The target is a CVNH domain-containing protein from Hypocreales, possibly one domain of it.

Target sequence: MKYSAIILSAGLVATAAAKDVSVCKGTGFTECIPITSAWTCDNLESKDGRPFVSGKVTSWGSCDIFSKSGCTGISNTVDTDGWSKFPFDVLSIRC

Starting nanobody, numbered sequentially: DVQLVESGGGLVQPGGSLRLSCAASESIDSSIRRAWYRQGPGEQRELVAVIRGDLDTEYADSVKGRFTISRDNAKNMVYLLMSNLRPEDTAVYYCNRVKGPPWGQGTQVTVSS

A model of the two together, with the target as the first chain:
């Protein structure tokens, strides 16, 4: 449903718009970096190897978060309310 | 920290062509994806093209068939070849990695008769 609904709605003219997301290595939105993602899958890079465990959209709307690189594995949605603790470590994102 | 500088923008008539360049201050691992974004007047910033490695490219529907992203790893360069330009391609163009704001200054492309 989520992927199918996203694919179906991806035909909107404004679907290319980028979104900003804060992804964090500590729970409760601590130790964060800003990222930008849009309609392509983006692997999140962690310089020190620690996973991203909390985060929120800082612009508008929502993004899909994934437990494995390449937007694979378990998935969920992140929005402006965010997750003070992700339901899984997040390795990739698509907005 | 690697600096990315955009260049090659300018004023062009509809149907014209431009090639944008993105120079990196240091070598960037070819496995790190590079991207072009643009932002028109009063618009949200949008992703235009992505290149991963040497050959894995993706384009926004609005530019597919007209724009080509490429890279030259020996020169630390990424390019956006824009053909058959339209007034709606008018924007500031930015190159980037996954890094969020703040971004560089970008390069202005204006398509106008």
């Amino acid at each position: 449903m989520k992927y199918s609904a996203i694919i179906l709605s991806a035909g909107l003219v404004a679907t290319a718009a980028a979104k900003d997301v804060s992804v964090c290595k500590g729970t409760g939105f601590t130790e964060c970096i800003p990222i930008t993602s849009a309609w392509t899958c983006d692997n999140l890079e962690s310089k020190d190897g620690r996973p991203f465990v909390s985060g929120k959209v800082t612009s508008w709307g929502s993004c899909d978060i994934f437990s494995k690189s390449g937007c694979t594995g378990i998935s969920n949605t992140v929005d402006t309310d965010g997750w003070s603790k992700f339901p899984f470590d997040v390795l990739s994102i698509r907005c | 920290d690697v600096q990315l500088v955009e260049s090659g923008g300018g004023l062009v008539q509809p149907g014209g062509s431009l090639r944008l360049s993105c120079a990196a201050s240091e070598s960037i691992d070819s496995s790190i994806r590079r991207a072009w974004y643009r932002q028109g007047p009063g618009e949200q910033r949008e992703l235009v093209a992505v290149i991963r490695g040497d050959l894995d490219t993706e384009y926004a529907d609005s530019v597919k068939g007209r724009f080509t992203i490429s890279r030259d790893n020996a020169k630390n360069m990424v390019y956006l070849l824009m053909s058959n330009l339209r007034p709606e391609d008018t924007a500031v163009y930015y190159c980037n990695r996954v890094k969020g704001p703040p971004w560089g200054q970008g390069t202005q492309v204006t398509v106008s008769s």

All structures and binding effects here are predicted by computation, not measured.

## Step 1

Q: What does the swap P101G do in the binder's CDR3?

A: It is predicted to destabilize the complex relative to the parent, the best design so far. Proline rests against target D20, and the variant has no reliable placement. Glycine may leave the loop too flexible.

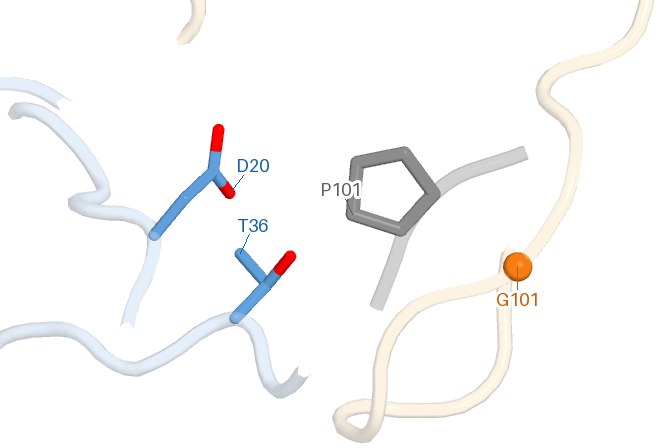
P101G near target D20 and T36, with the old side chain gray, the new one orange and target residues blue. Each close-up shows one of several predicted models, with close polar atoms joined by dashes; the discussion ignores those that don't recur across predictions.

## Step 2

Q: How does G100D, one position earlier, fare?

A: Predicted binding is much weaker. The parent's glycine forms a backbone hydrogen bond with target P34, while the variant cannot be positioned with confidence. A negative charge may be unwelcome so near target D20.

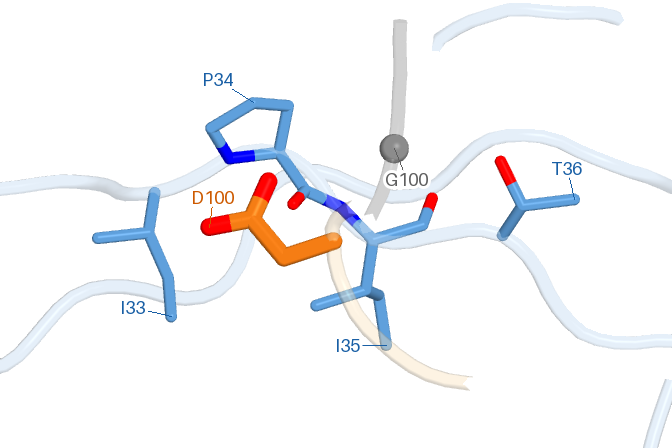
G100D laid onto the parent's pose, beside target I33, P34, I35 and T36.

## Step 3

Q: What follows from I32W and R33Y in CDR1, with R52S in CDR2?

A: A predicted loss, with an uncertain binding position. Binder I32 only grazes target E45, but R33 forms a salt bridge with target D42, and R52 hydrogen-bonds to the backbone of target C41. Removing the arginines is a plausible cause, though no swap is isolated.

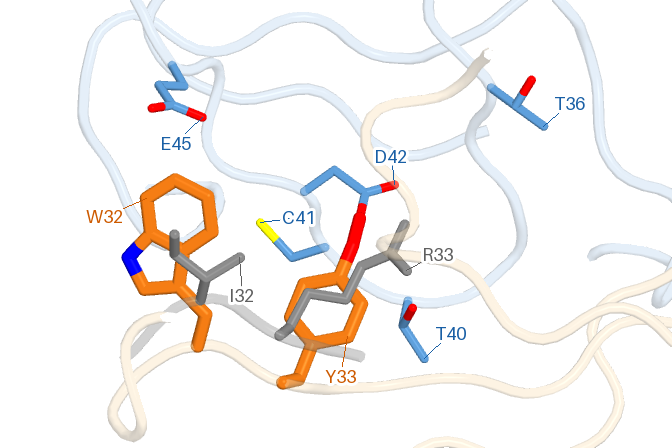
R33Y and I32W with target T36, T40, C41, D42 and E45.

## Step 4

Q: Does Y59I in CDR2 make a difference?

A: The modelled interface improves, and this variant becomes the parent. Both side chains merely brush target W39, so local contacts do not explain it. The effect may be indirect, as binder R97 gains a salt bridge with target E45.

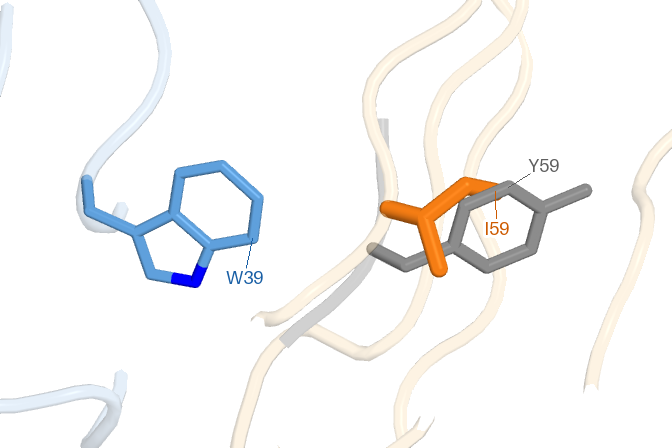
Y59I beside target W39.

## Step 5

Q: What happens with K99R in CDR3?

A: The variant is expected to be a far weaker binder. Lysine lightly touches target P34, I35 and T36, and with arginine no dependable pose emerges. Both are positive, so arginine's broader tip may be the difficulty.

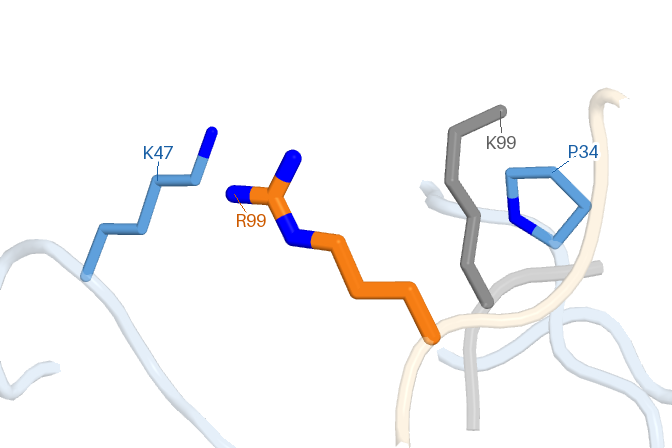
K99R with target P34 and K47.

## Step 6

Q: What comes of combining I59Y, V98L and K99F?

A: Predicted binding is stronger, and all three carry forward. F99 now packs against target I33, I35, L44 and F52, a hydrophobic patch suited to an aromatic ring. L98 keeps valine's contacts with target I35 and D42, but not its E45 contact or T36 backbone bond. The restored Y59 still just skims target W39.

Binder R33 gains a hydrogen bond to the target's T36 backbone, while R97 loses its salt bridge and P101 leaves target D20. The new packing may drive the gain, but no single swap can be credited.

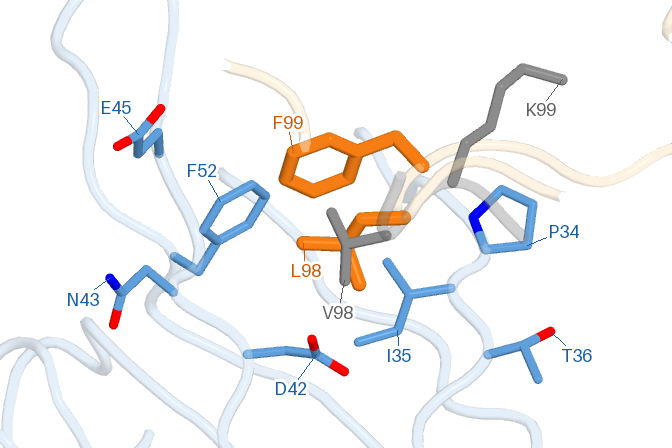
V98L and K99F among target P34, I35, T36, D42, N43, E45 and F52.

## Step 7

Q: How does the binder take R33M, F99D and G100Y?

A: The modelled interface deteriorates sharply, leaving no trustworthy pose. Methionine cannot reproduce arginine's bonds to target D42 and T36, aspartate brings charge to the hydrophobic patch, and tyrosine adds bulk where glycine bonds to target P34. Any of these could contribute.

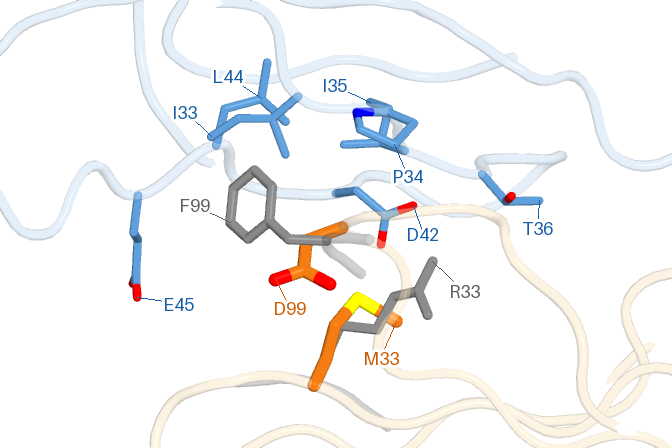
F99D and R33M laid onto the parent's pose, with target I33 through T36, D42, L44 and E45.

## Step 8

Q: What is the effect of I32S, Y59E and P101L?

A: Together they are predicted to stabilize the complex, giving a new parent. The contacts do not show why. Binder position 32 has no persistent partner before or after, 59 still grazes target W39, and L101 gives up the contact proline now has with target P34.

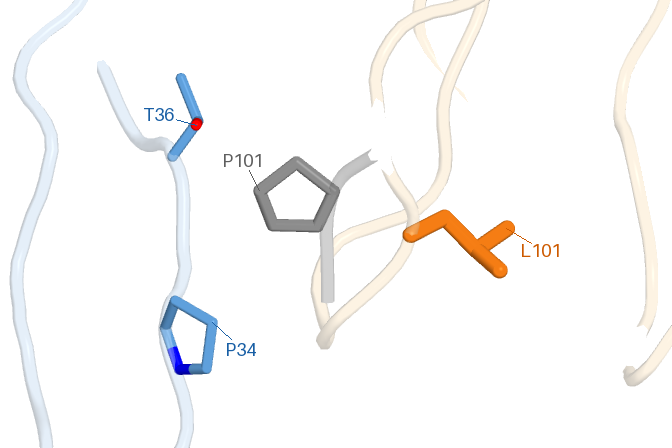
P101L near target P34 and T36.

## Step 9

Q: What about S31W in CDR1?

A: It brings a predicted loss. Serine lightly touches target E45, whereas tryptophan finds no lasting contact. The large ring may disturb the loop while offering nothing in return.

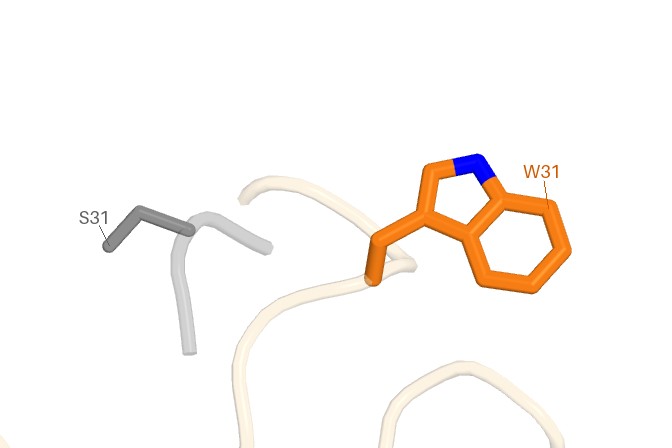
S31W, with the old binder laid onto the new pose and no target residue close enough to draw.

## Step 10

Q: How do E59Y, L98W and F99R work together?

A: Predicted binding is far weaker. W98 reaches target I33, I35, L44 and E45 and bonds to the T36 backbone, but R99 gives up phenylalanine's packing and sits near target K47, where like charges may repel. Position 59 stays peripheral. Binder R33 loses its bond to target T36, and V50 its contact with target T40.

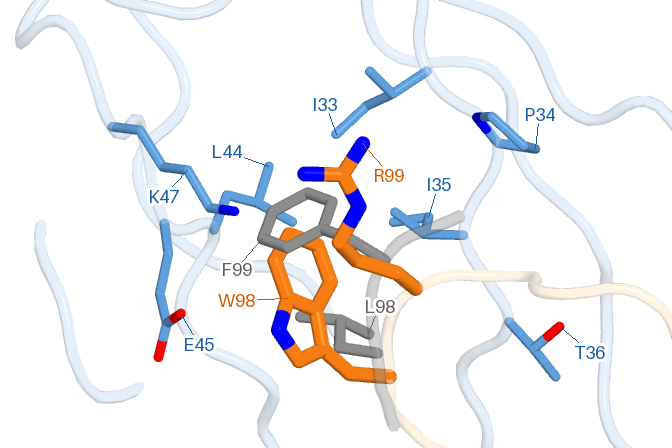
F99R and L98W with target I33 through T36, L44, E45 and K47.

## Step 11

Q: What results from S31V, V50Y and R52F?

A: A large predicted loss, with no convincing placement. Binder S31 is marginal, but V50 lies against target T40, where tyrosine may not fit. Phenylalanine also cannot donate R52's hydrogen bond to the target's C41 backbone. These effects cannot be separated.

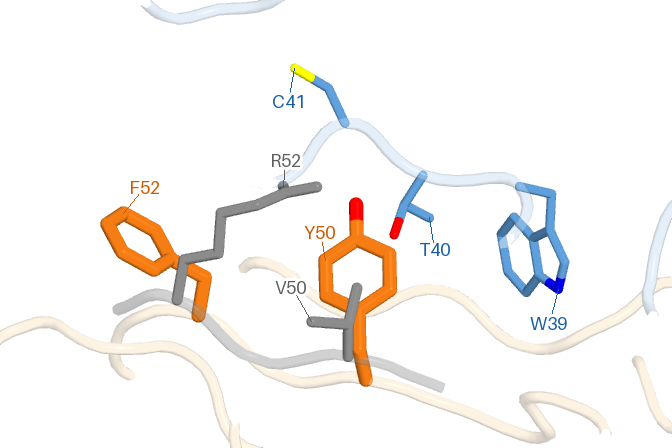
V50Y and R52F beside target W39, T40 and C41.

## Step 12

Q: What does L98S do on its own?

A: It is predicted to destabilize the complex severely. Serine gains a backbone bond with target T36 but loses leucine's packing on I35 and D42. Three other contacts disappear: binder R33 with target T36, V50 with target T40, and F99 with target I33. Leucine's nonpolar bulk appears to support the surrounding interface.

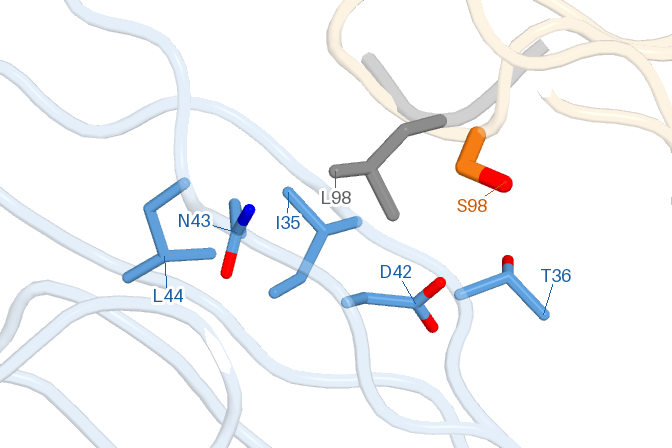
L98S with target I35, T36, D42, N43 and L44.

## Step 13

Q: How does G100Q compare with the parent?

A: It is expected to be a stronger binder and is carried forward. Glutamine keeps the backbone bond with target P34, packs against P34 and I35, and adds hydrogen bonds to D20, T36 and the I35 backbone. Its neutral amide can donate hydrogen bonds to target D20, which may explain why it suits a position where aspartate does not.

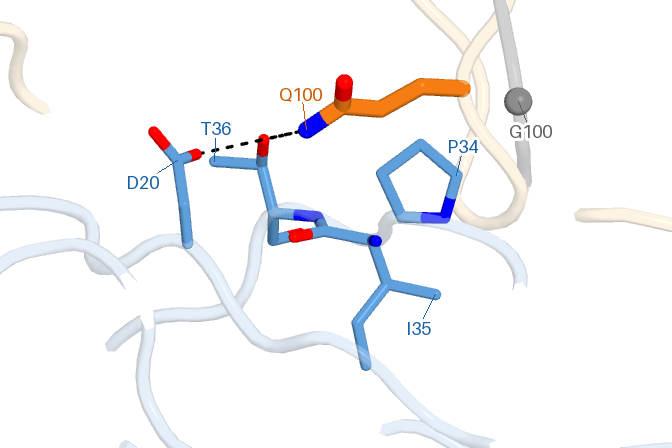
G100Q with target D20, P34, I35 and T36.

## Step 14

Q: What happens when CDR2 receives E58M?

A: Predicted binding falls steeply. Glutamate lies against target W39 and T40, while the methionine variant has no reliable position. Similar length is apparently not enough here.

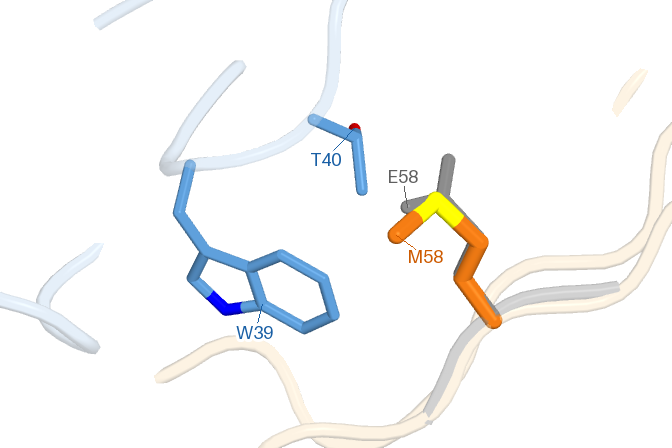
E58M laid onto the parent's pose, beside target W39 and T40.

## Step 15

Q: And E58Q at the same position?

A: The modelled interface again deteriorates greatly. Glutamine retains the packing on target W39 and T40, yet binder R33 and Q100 lose their hydrogen bonds to the backbone of target T36 and I35, respectively. Both replacements at 58 remove a negative charge, suggesting that it matters, although no salt bridge with the target explains why.

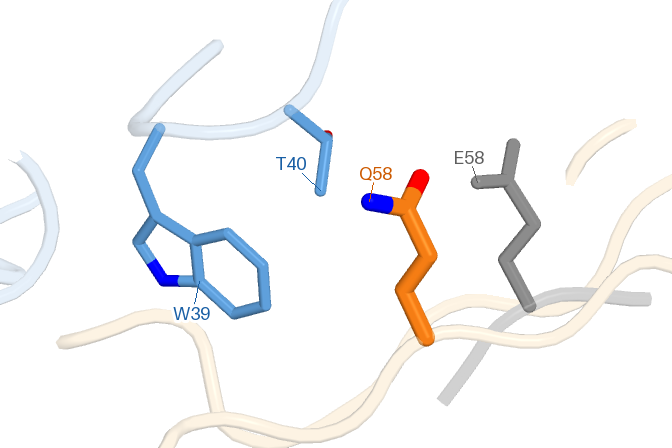
E58Q beside target W39 and T40.

## Step 16

Q: What is the net effect of E59Y, F99K and Q100L?

A: Predicted binding is essentially unchanged, so the parent stays. K99 retains only target I33 from the hydrophobic patch. L100 loses glutamine's side-chain hydrogen bonds but keeps the backbone bond to target P34 and packs on P34, I35 and T36. Position 59 still brushes target W39.

Binder L98 gains contact with target E45, while D29 loses a salt bridge with target K47 and Y37 leaves target T36. New packing may offset the losses.

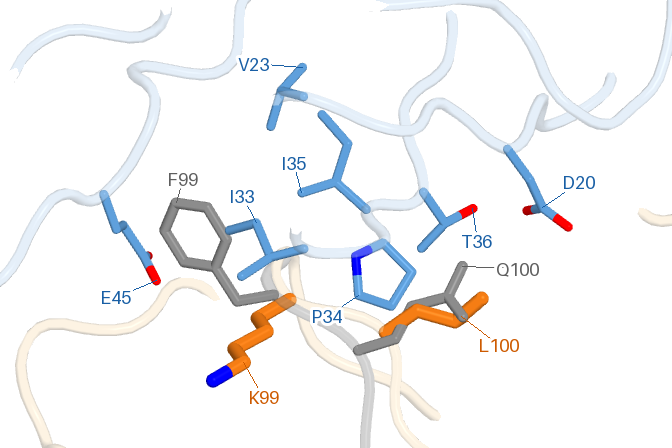
Q100L and F99K with target D20, V23, I33 through T36 and E45.

## What the predictions favor

The best design comes from step 13 and carries I32S, Y59E, V98L, K99F, G100Q and P101L. It has a confidently modelled interface and is expected to be a much stronger binder than the start.

Final sequence: DVQLVESGGGLVQPGGSLRLSCAASESIDSSSRRAWYRQGPGEQRELVAVIRGDLDTEEADSVKGRFTISRDNAKNMVYLLMSNLRPEDTAVYYCNRLFQLPWGQGTQVTVSS

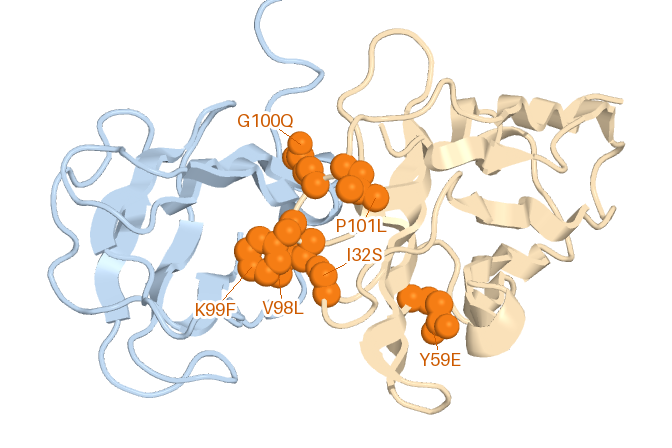
The final complex, with the target pale blue, the binder pale orange and changed side chains as orange spheres.

In CDR3, the predictions favor leucine at 98 against target I35, phenylalanine at 99 on the I33, I35, L44 and F52 patch, and glutamine at 100 bonding to target D20 and T36. Lysine at 99 with leucine at 100 does about as well in the combination tried.

They also favor keeping binder E58 against target W39 and T40, and probably R33 and R52, which bond to target D42 and C41. Framework residues Y37, Q44 through L47, A60 and W103, never varied, supply further contacts around target A16 to A18, T36, A38 to T40 and W60. Binder positions 32 and 59 appear tolerant.

The swaps to avoid, by prediction, are tryptophan at 31, methionine or glutamine at 58, serine at 98, arginine at 99, aspartate at 100 and glycine at 101.